Reading a nanobody interface on a SnoaL-like domain, one step at a time

The surface considered here belongs to a SnoaL-like domain-containing protein from Cytophagales. The binder covers a patch where helices meet the edge of a sheet: a greasy hollow in the middle, with charged and polar residues around it. The binder is a nanobody, and its three variable loops (CDR1, CDR2 and CDR3) make the contacts. Every structure and every change in binding described here comes from computation, not from the laboratory.

Target: MTTQEVATQWAEYCRTGQMDKAQQELYSKDCVSLEMEGAQGFPQRVEGIEGIAEKGRQWEGMVEEFHGVEIEGPIVAGNHFTATMKMDITMKGQPRGIDEEIALYRVENGKIVSEQFFYAV
Starting binder: QVQLVESGGGLVQAGGSLRLSCTASGYTKGIFLMAWYRQAPGKERELVAAISNLQDTLYADSVKGRFTISRDNTKNTVSLQMDSLKPEDTAVYYCNASKSFFPSNPEKNFWGQGTQVTVSS

Predicted complex (target, then binder):
């Protein structure tokens, strides 16, 4: 798969709540997940698809109600692609709101080898 | 609690068409994804098509171009138009509704009882 094909399939899975399929089919086993310095609730760096899947389950456990997601992009440059994600979400103990972030992905040999997220802190 | 009622299954000759319908009732606020799955005897349940509350769709490769999923958010109804049916489409078809971004959470995923589709040669 080219970087464009990976990005296209990723977006289709993301828009339809199939992130487990995205991780299973599009991610390298050794993929690295990166959060911003100073972010709370998750490690700044997680290595490997099993750790990334566990992070997803932990995040889901913090959610009271998921109201939807809007994805802009993806935009591809070389072996990278990026998208914005707007999640309309009620986290446990918080009011309903829009969580907005930029997601950046690196692709090697047709697989996502890193994911990185950017948001207000 | 969300209840799902499927209809429209039956026996049809190869090359024919069927339309499945499913209506969600009960506490239906926050349904992000509605989907059709199918299970043939001796096989695992597989995703056929999904549609989000923003009308984003996903299709299994085996049904692309033959099946069309649609959703009415005001009636909480999802439909699957199945054209050019083949004997290999024979299965029990299940309606699914999800309030979760990750489909692994059973408390936020709801299932119908299923409707049989049989495609004869």
């Amino acid at each position: 798969m080219t970087t464009q094909e990976v990005a296209t399939q990723w977006a289709e899975y993301c828009r339809t709540g199939q992130m487990d399929k995205a991780q299973q089919e599009l991610y390298s086993k050794d993929c690295v997940s990166l959060e911003m310095e100073g972010a709370q609730g998750f490690p700044q760096r997680v290595e490997g698809i099993e750790g990334i899947a566990e992070k997803g389950r932990q995040w889901e456990g913090m959610v009271e109600e998921f109201h939807g997601v809007e994805i802009e992009g993806p935009i591809v440059a070389g072996n990278h692609f990026t998208a914005t994600m707007k999640m309309d979400i009620t986290m446990k103990g918080q009011p309903r709101g829009i969580d907005e972030e930029i997601a950046l992905y690196r692709v090697e040999n047709g697989k996502i080898v890193s994911e990185q997220f950017f948001y207000a802190v | 609690q969300v209840q799902l009622v499927e209809s429209g299954g039956g026996l049809v000759q190869a090359g024919g068409s069927l339309r499945l319908s499913c209506t969600a009732s009960g506490y239906t606020k926050g349904i992000f994804l509605m989907a059709w799955y199918r299970q043939a005897p001796g096989k695992e349940r597989e995703l056929v098509a999904a549609i989000s509350n923003l009308q984003d769709t996903l299709y299994a490769d085996s049904v692309k171009g033959r099946f069309t999923i649609s959703r009415d958010n005001t009636k909480n109804t999802v439909s699957l138009q199945m054209d050019s049916l083949k004997p290999e489409d024979t299965a029990v078809y299940y309606c699914n509704a999800s309030k979760s971004f990750f489909p692994s959470n059973p408390e936020k995923n709801f299932w119908g009882q299923g409707t049989q589709v049989t495609v004869s040669s």

Residues are numbered sequentially along each chain. In the starting model, binder F101 fills the hollow, touching target C14, G17, M19, W59, F66, V69 and M87. Its neighbor F102 covers M19, G56 and W59. Binder F32 lies on T16, G17, F66, G68 and V69, while L58 rests against E12, Y13, T16 and Q18. Polar contacts surround these: N53 with the backbone of H67, S100 with E60, and K108 with E60 and the backbone of V63. Each step changes the running best, and its substitutions are carried forward only if the predicted binding improves.

1. The binder is changed by L58F/F101V. L58, in CDR2, touches E12, Y13, T16 and Q18; F101, in CDR3, fills the hollow. What follows for predicted binding is a severe impairment, and the running best stays. The model no longer places the binder with confidence. Valine is much smaller than phenylalanine and may leave the hollow underfilled, but the two changes cannot be separated.

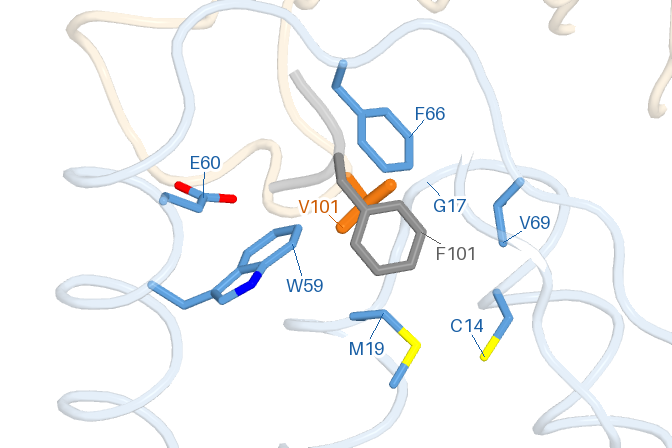
Close-up of F101V near target residues C14, G17, M19, W59, E60, F66 and V69, with the old side chain gray, the new one orange and the target blue. Dashes in these pictures mark polar contacts in a single prediction; the discussion ignores those that don't recur across predictions.

2. N53L/D56N/F102K alters two CDR2 residues and one in CDR3. N53 hydrogen-bonds to the backbone of H67, D56 packs against R15, and F102 covers M19, G56 and W59. The model suggests that this trio leaves affinity for the target far lower than before, so it is dropped. No reliable placement remains. One plausible contributor is a charged lysine replacing an aromatic ring beside M19 and W59.

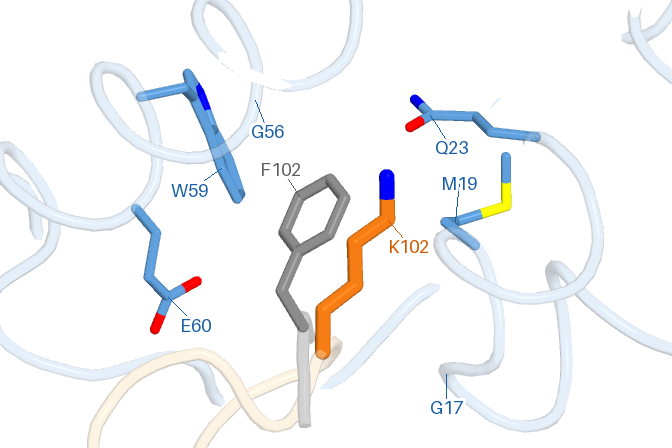
Close-up of F102K, laid onto the earlier design's pose, with target residues G17, M19, Q23, G56, W59 and E60.

3. L58M stands alone, at the CDR2 residue touching E12, Y13, T16 and Q18. The likely reading is a loss in predicted affinity, plain but not drastic, and L58 is retained. M58 still reaches E12, Y13 and T16 but no longer Q18. That lost contact may account for part of the decline.

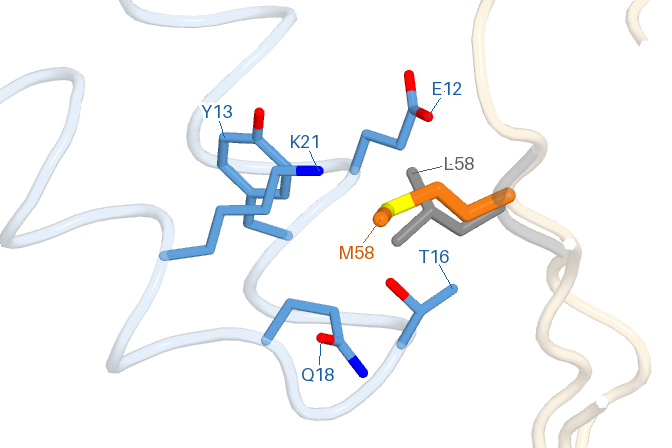
Close-up of L58M with target residues E12, Y13, T16, Q18 and K21.

4. L58I/S100W pairs the same CDR2 position with S100 in CDR3, which hydrogen-bonds to E60. In prediction, the double mutant looks like a long step backward, and it is not kept. The interface is no longer confidently modeled. Tryptophan is far bulkier than serine and may not fit beside E60, though isoleucine could share the blame.

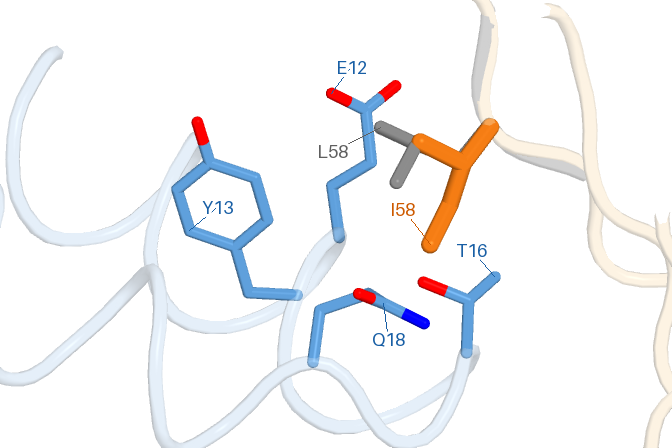
Close-up of L58I, laid onto the earlier design's pose, with target residues E12, Y13, T16 and Q18.

5. Consider S104D, in CDR3, where the serine has no lasting contact with the target. The substitution tends to worsen predicted binding, by a plain margin, and the running best is unchanged. Yet D104 gains a salt bridge with R57, as opposite charges would allow. The contacts therefore do not explain the loss.

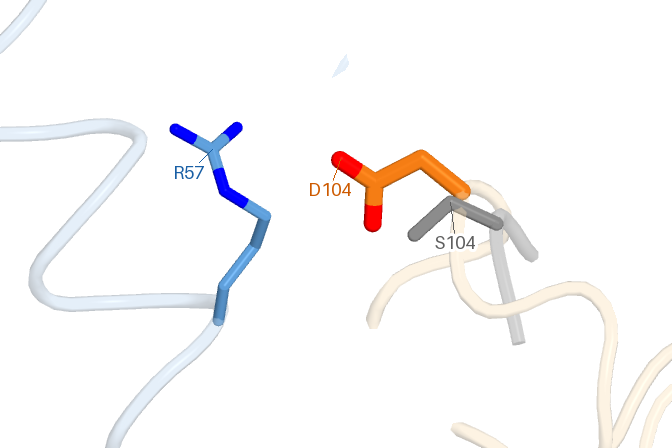
Close-up of S104D with target residue R57.

6. K108V replaces the CDR3 lysine that forms a salt bridge with E60 and hydrogen-bonds to the backbone of V63. For this single change, the model expects binding to fall sharply, and K108 stays. The pose is no longer trustworthy. Valine has neither charge nor a polar side-chain group, so it can replace neither interaction, which is a likely reason for the loss.

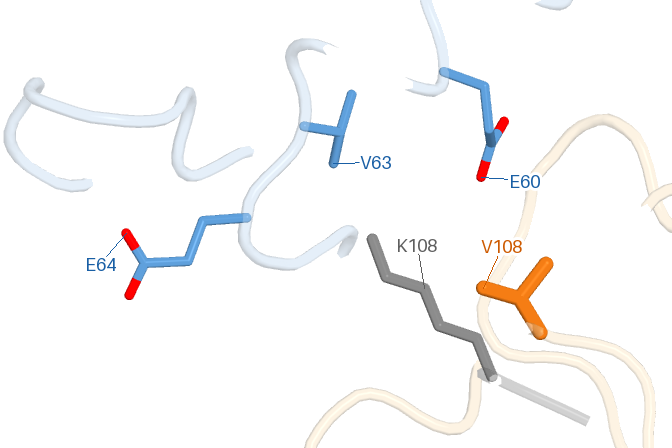
Close-up of K108V with target residues E60, V63 and E64.

7. The binder is changed by N105H, at a CDR3 residue that only grazes E60. What follows for predicted binding is a plain impairment, and the substitution is set aside. The binder now sits differently: H105 packs against A39 and Q40 and hydrogen-bonds to the backbone of Q40. Because the whole pose moves, these contacts do not show what histidine would do at the original site.

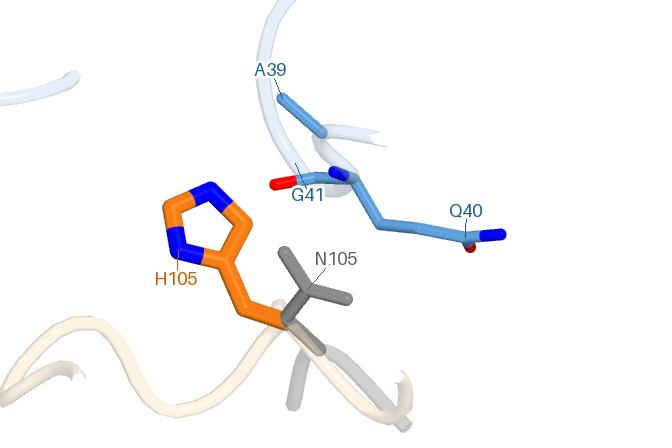
Close-up of N105H, with the old binder laid onto the new pose, near target residues A39, Q40 and G41.

8. S100N/F101V/P103Q changes three CDR3 residues: S100, bonded to E60; F101, in the hollow; and P103, which lightly brushes G17, Q18 and D20. The model suggests that the triple leaves affinity much lower than before, and none of it is carried forward. No dependable pose emerges. The loss of bulk at position 101 may again matter, but nothing here isolates it.

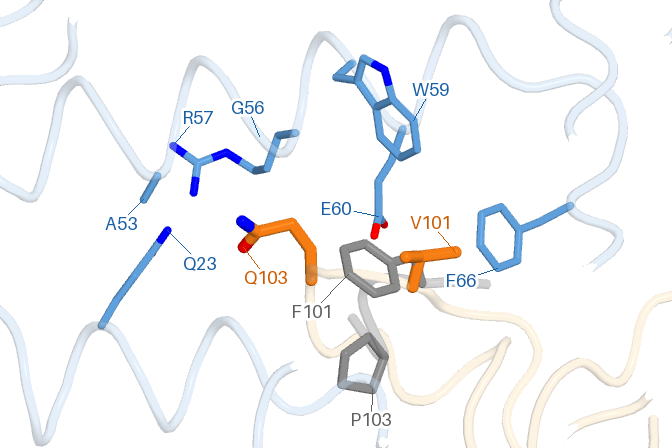
Close-up of F101V and P103Q with target residues Q23, A53, G56, R57, W59, E60 and F66.

9. S52V/K108H joins a CDR2 serine that makes only slight contact with R15 to the lysine serving E60 and V63. The probable result is a large loss in predicted affinity, and the running best stands. The model cannot settle the binder confidently. Histidine is shorter than lysine and usually less positively charged, so it may serve E60 poorly; the part played by V52 is unknown.

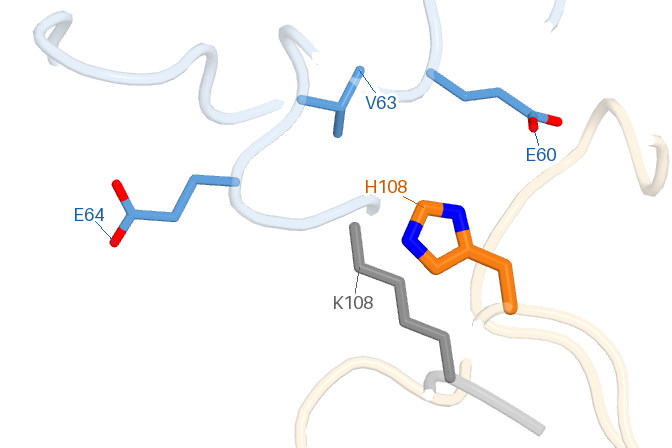
Close-up of K108H with target residues E60, V63 and E64.

10. F32Y/S52K combines CDR1 and CDR2. F32 packs against T16, G17, F66, G68 and V69, while S52 barely meets R15. The double mutant looks, by computation, like a major step backward, and it is discarded. Its placement is uncertain. Lysine brings a positive charge toward the like-charged R15, a possible source of strain, but F32Y may contribute too.

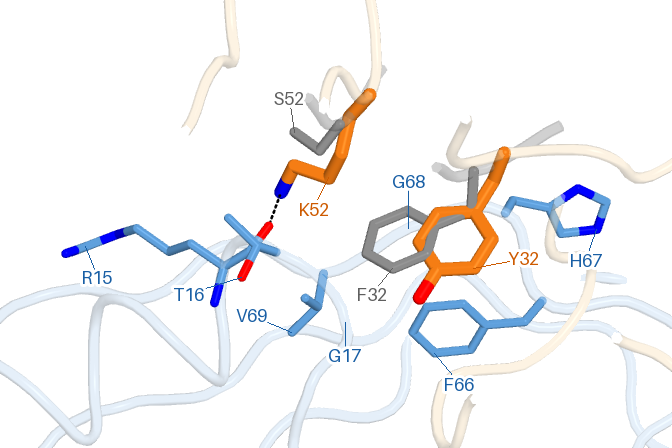
Close-up of F32Y and S52K with target residues R15, T16, G17, F66, H67, G68 and V69.

11. Consider P103G, a single change at the CDR3 proline that skims G17, Q18 and D20. It tends to improve predicted binding, by a plain margin, and becomes the running best. G103 and G17 now share a backbone hydrogen bond. The backbone of F101 bonds to E60, and F102 gains backbone bonding and packing with D20. L58 loses Q18, and K108 loses both its earlier polar contacts. Glycine's greater flexibility may let the loop settle closer.

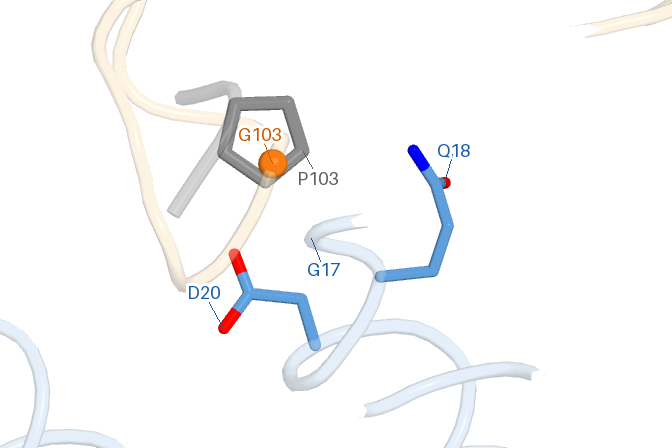
Close-up of P103G with target residues G17, Q18 and D20.

12. F32Y/D56E returns to two earlier positions. In the running best, F32 packs against G17, F66, G68 and V69, and D56 against R15. For this pair, the model expects binding to fall heavily, so neither change is kept. Y32 hydrogen-bonds to the backbone of R15 and regains T16 but loses V69; E56 still meets R15, and K29 gains a salt bridge with E65. These contacts do not explain so large a drop.

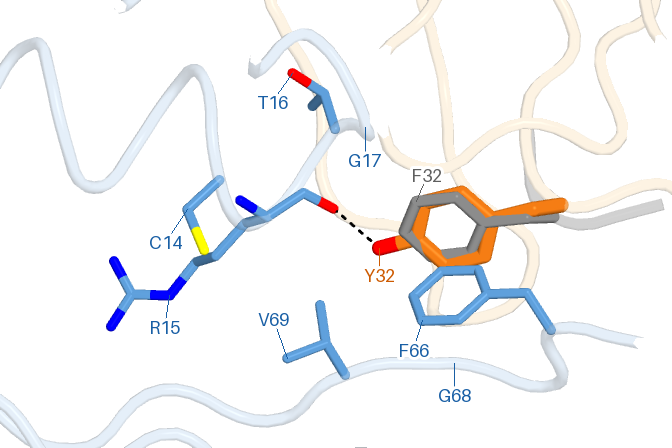
Close-up of F32Y with target residues C14, R15, T16, G17, F66, G68 and V69.

13. The binder is changed by D56V/S100V/F102L. D56 packs against R15 and S100 bonds to E60. F102 packs against M19, D20, G56, W59 and E60, while its backbone bonds to M19, D20 and E60. What follows for predicted binding is a severe impairment, and the running best remains. The pose loses its certainty. Valine cannot replace serine's side-chain hydrogen bond, one possible factor among three changes.

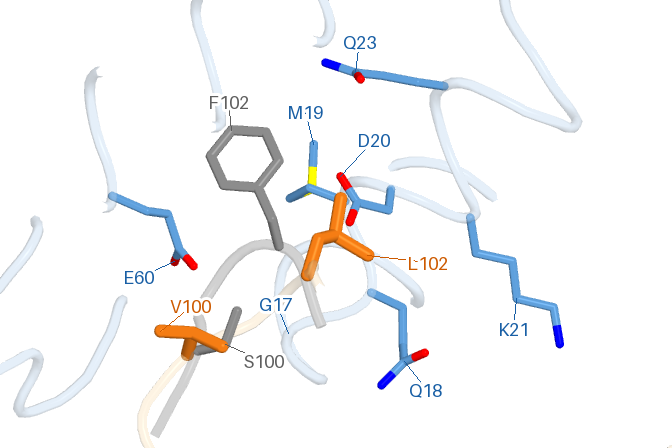
Close-up of F102L and S100V, laid onto the earlier design's pose, with target residues G17, Q18, M19, D20, K21, Q23 and E60.

14. F101L tests the hollow alone. F101 packs against C14, M19, W59, F66, V69 and M87, and its backbone bonds to E60. The model suggests that the substitution leaves affinity plainly lower than before, and F101 stays for now. L101 keeps M19, F66 and the E60 bond and gains backbone bonds with Q18 and M19, but it loses the other packing; S104 also leaves D20. The smaller, non-aromatic side chain probably covers less of the hollow.

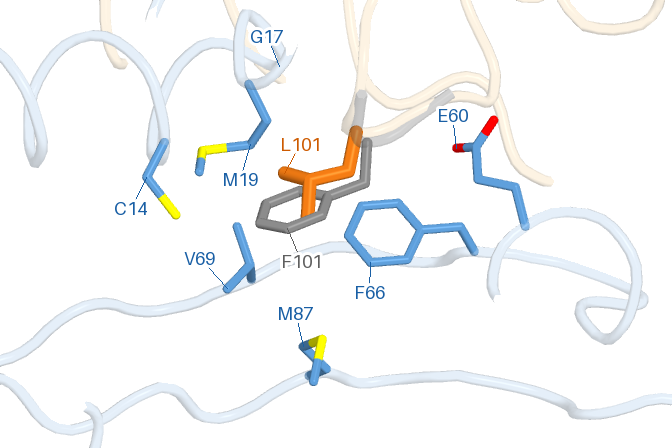
Close-up of F101L with target residues C14, G17, M19, E60, F66, V69 and M87.

15. L33V/L58M/S104D spans all three loops. L33 packs against T16, L58 against Y13 and T16, and S104 packs against and hydrogen-bonds to D20. The likely reading is a plain gain in predicted affinity, and all three are carried forward. V33 and M58 keep their contacts, but D104 places a negative charge near the like-charged D20. F102 loses its packing on D20, and G103 its bond with G17. The contacts do not explain the gain, nor show which change supplies it.

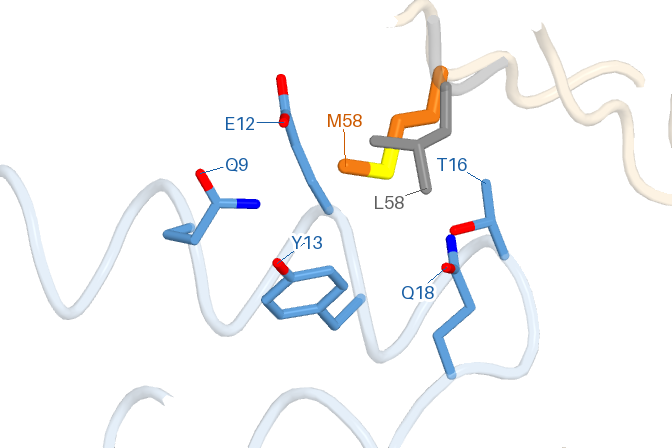
Close-up of L58M with target residues Q9, E12, Y13, T16 and Q18.

16. S98N/F101L changes two CDR3 residues: S98, without a steady target contact, and F101, still in the hollow and bonded through its backbone to E60. By prediction, the double mutant looks like a plain improvement and becomes the running best. N98 hydrogen-bonds to the backbone of G17. L101 again has less packing, now on M19 and F66, but forms backbone bonds with Q18 and M19; G103 regains its bond with G17. The added polar contact may offset the lost packing, though the pair cannot be divided.

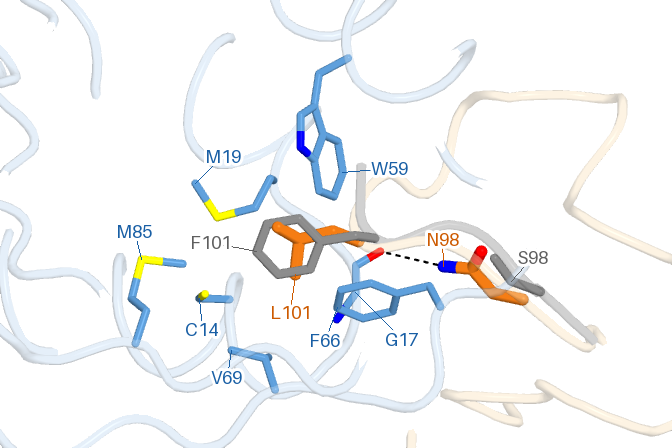
Close-up of F101L and S98N with target residues C14, G17, M19, W59, F66, V69 and M85.

17. Consider L101N/F102I. L101 packs against M19 and F66 and shares backbone bonds with Q18 and M19; F102 covers M19, D20, W59 and E60. The pair tends to worsen predicted binding greatly, and it is rejected. The binder shifts to another pose, where N101 meets target D99 and Y119, and I102 meets Q40 and F42. Polar asparagine is a poor match for greasy M19 and F66, which may help unseat the loop.

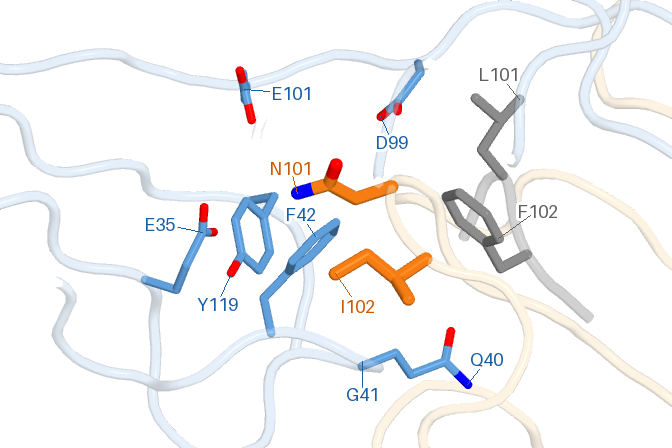
Close-up of L101N and F102I, with the old binder laid onto the new pose, near target residues E35, Q40, G41, F42, D99, E101 and Y119.

18. G30N/D56N/F102Y touches all three loops. G30 barely reaches F66, D56 packs against R15, and F102 covers M19, D20, W59 and E60. For this triple, the model expects binding to hold about level, so the running best is not replaced. N30 bonds to E65 and H67, while N56 and Y102 keep their predecessors' packing. Y27 loses its bond to E65, and K108 its bond to the backbone of E60. Gains and losses may roughly cancel.

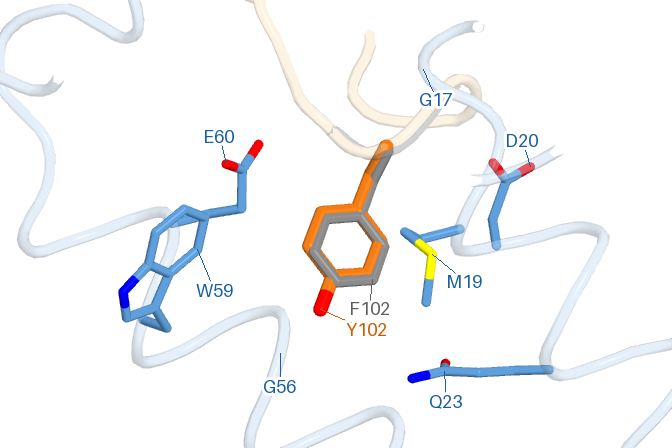
Close-up of F102Y with target residues G17, M19, D20, Q23, G56, W59 and E60.

The overall best is therefore the design from step 16. It carries L33V, L58M, S98N, F101L, P103G and S104D, and is predicted to bind far better than the starting binder.

Final binder: QVQLVESGGGLVQAGGSLRLSCTASGYTKGIFVMAWYRQAPGKERELVAAISNLQDTMYADSVKGRFTISRDNTKNTVSLQMDSLKPEDTAVYYCNANKSLFGDNPEKNFWGQGTQVTVSS

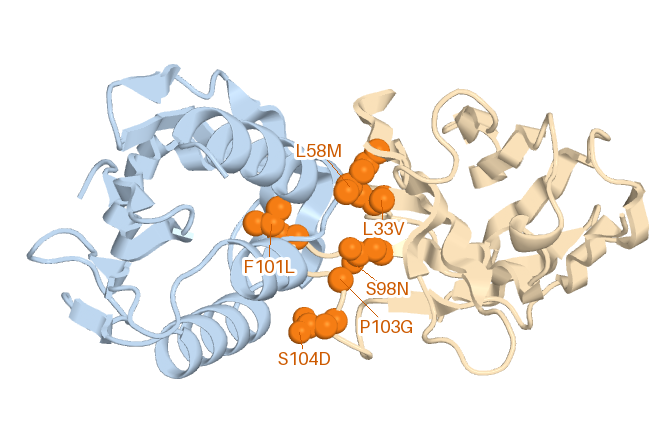
The whole final complex, with the target pale blue, the binder pale orange, and the side chains that differ from the start shown as orange spheres.

What this target wants, as far as the predictions go, is a greasy CDR3 tip held by polar contacts. Position 101 favors a hydrophobic side chain over M19 and F66. Leucine loses alone but belongs to a later gain, so its value seems to depend on its surroundings; valine and asparagine appear only in failed combinations. Position 102 favors an aromatic ring near M19 and W59: tyrosine sits in a neutral triple, while lysine, leucine and isoleucine occur in losing groups.

Glycine at 103 has the clearest support, as a gain made alone. Lysine at 108 is best kept: valine alone is strongly unfavorable, and histidine fails in company. Asparagine at 105 is also favored over histidine, which shifts the pose. Serine at 100 suits E60, though its replacements were never tested alone.

Around the rim, phenylalanine at 32 is the cautious choice, since tyrosine fails in both pairings. Position 58 accepts methionine in the best design, despite its loss alone at the start. Position 56 keeps its contact with R15 as aspartate, glutamate or asparagine, but that contact alone does not secure binding. The benefits of V33, N98 and D104 remain tied to their partners. The predictions advise against polar or undersized side chains in the hollow, against losing the lysine at 108, and against assuming that one new salt bridge or hydrogen bond will improve the whole interface.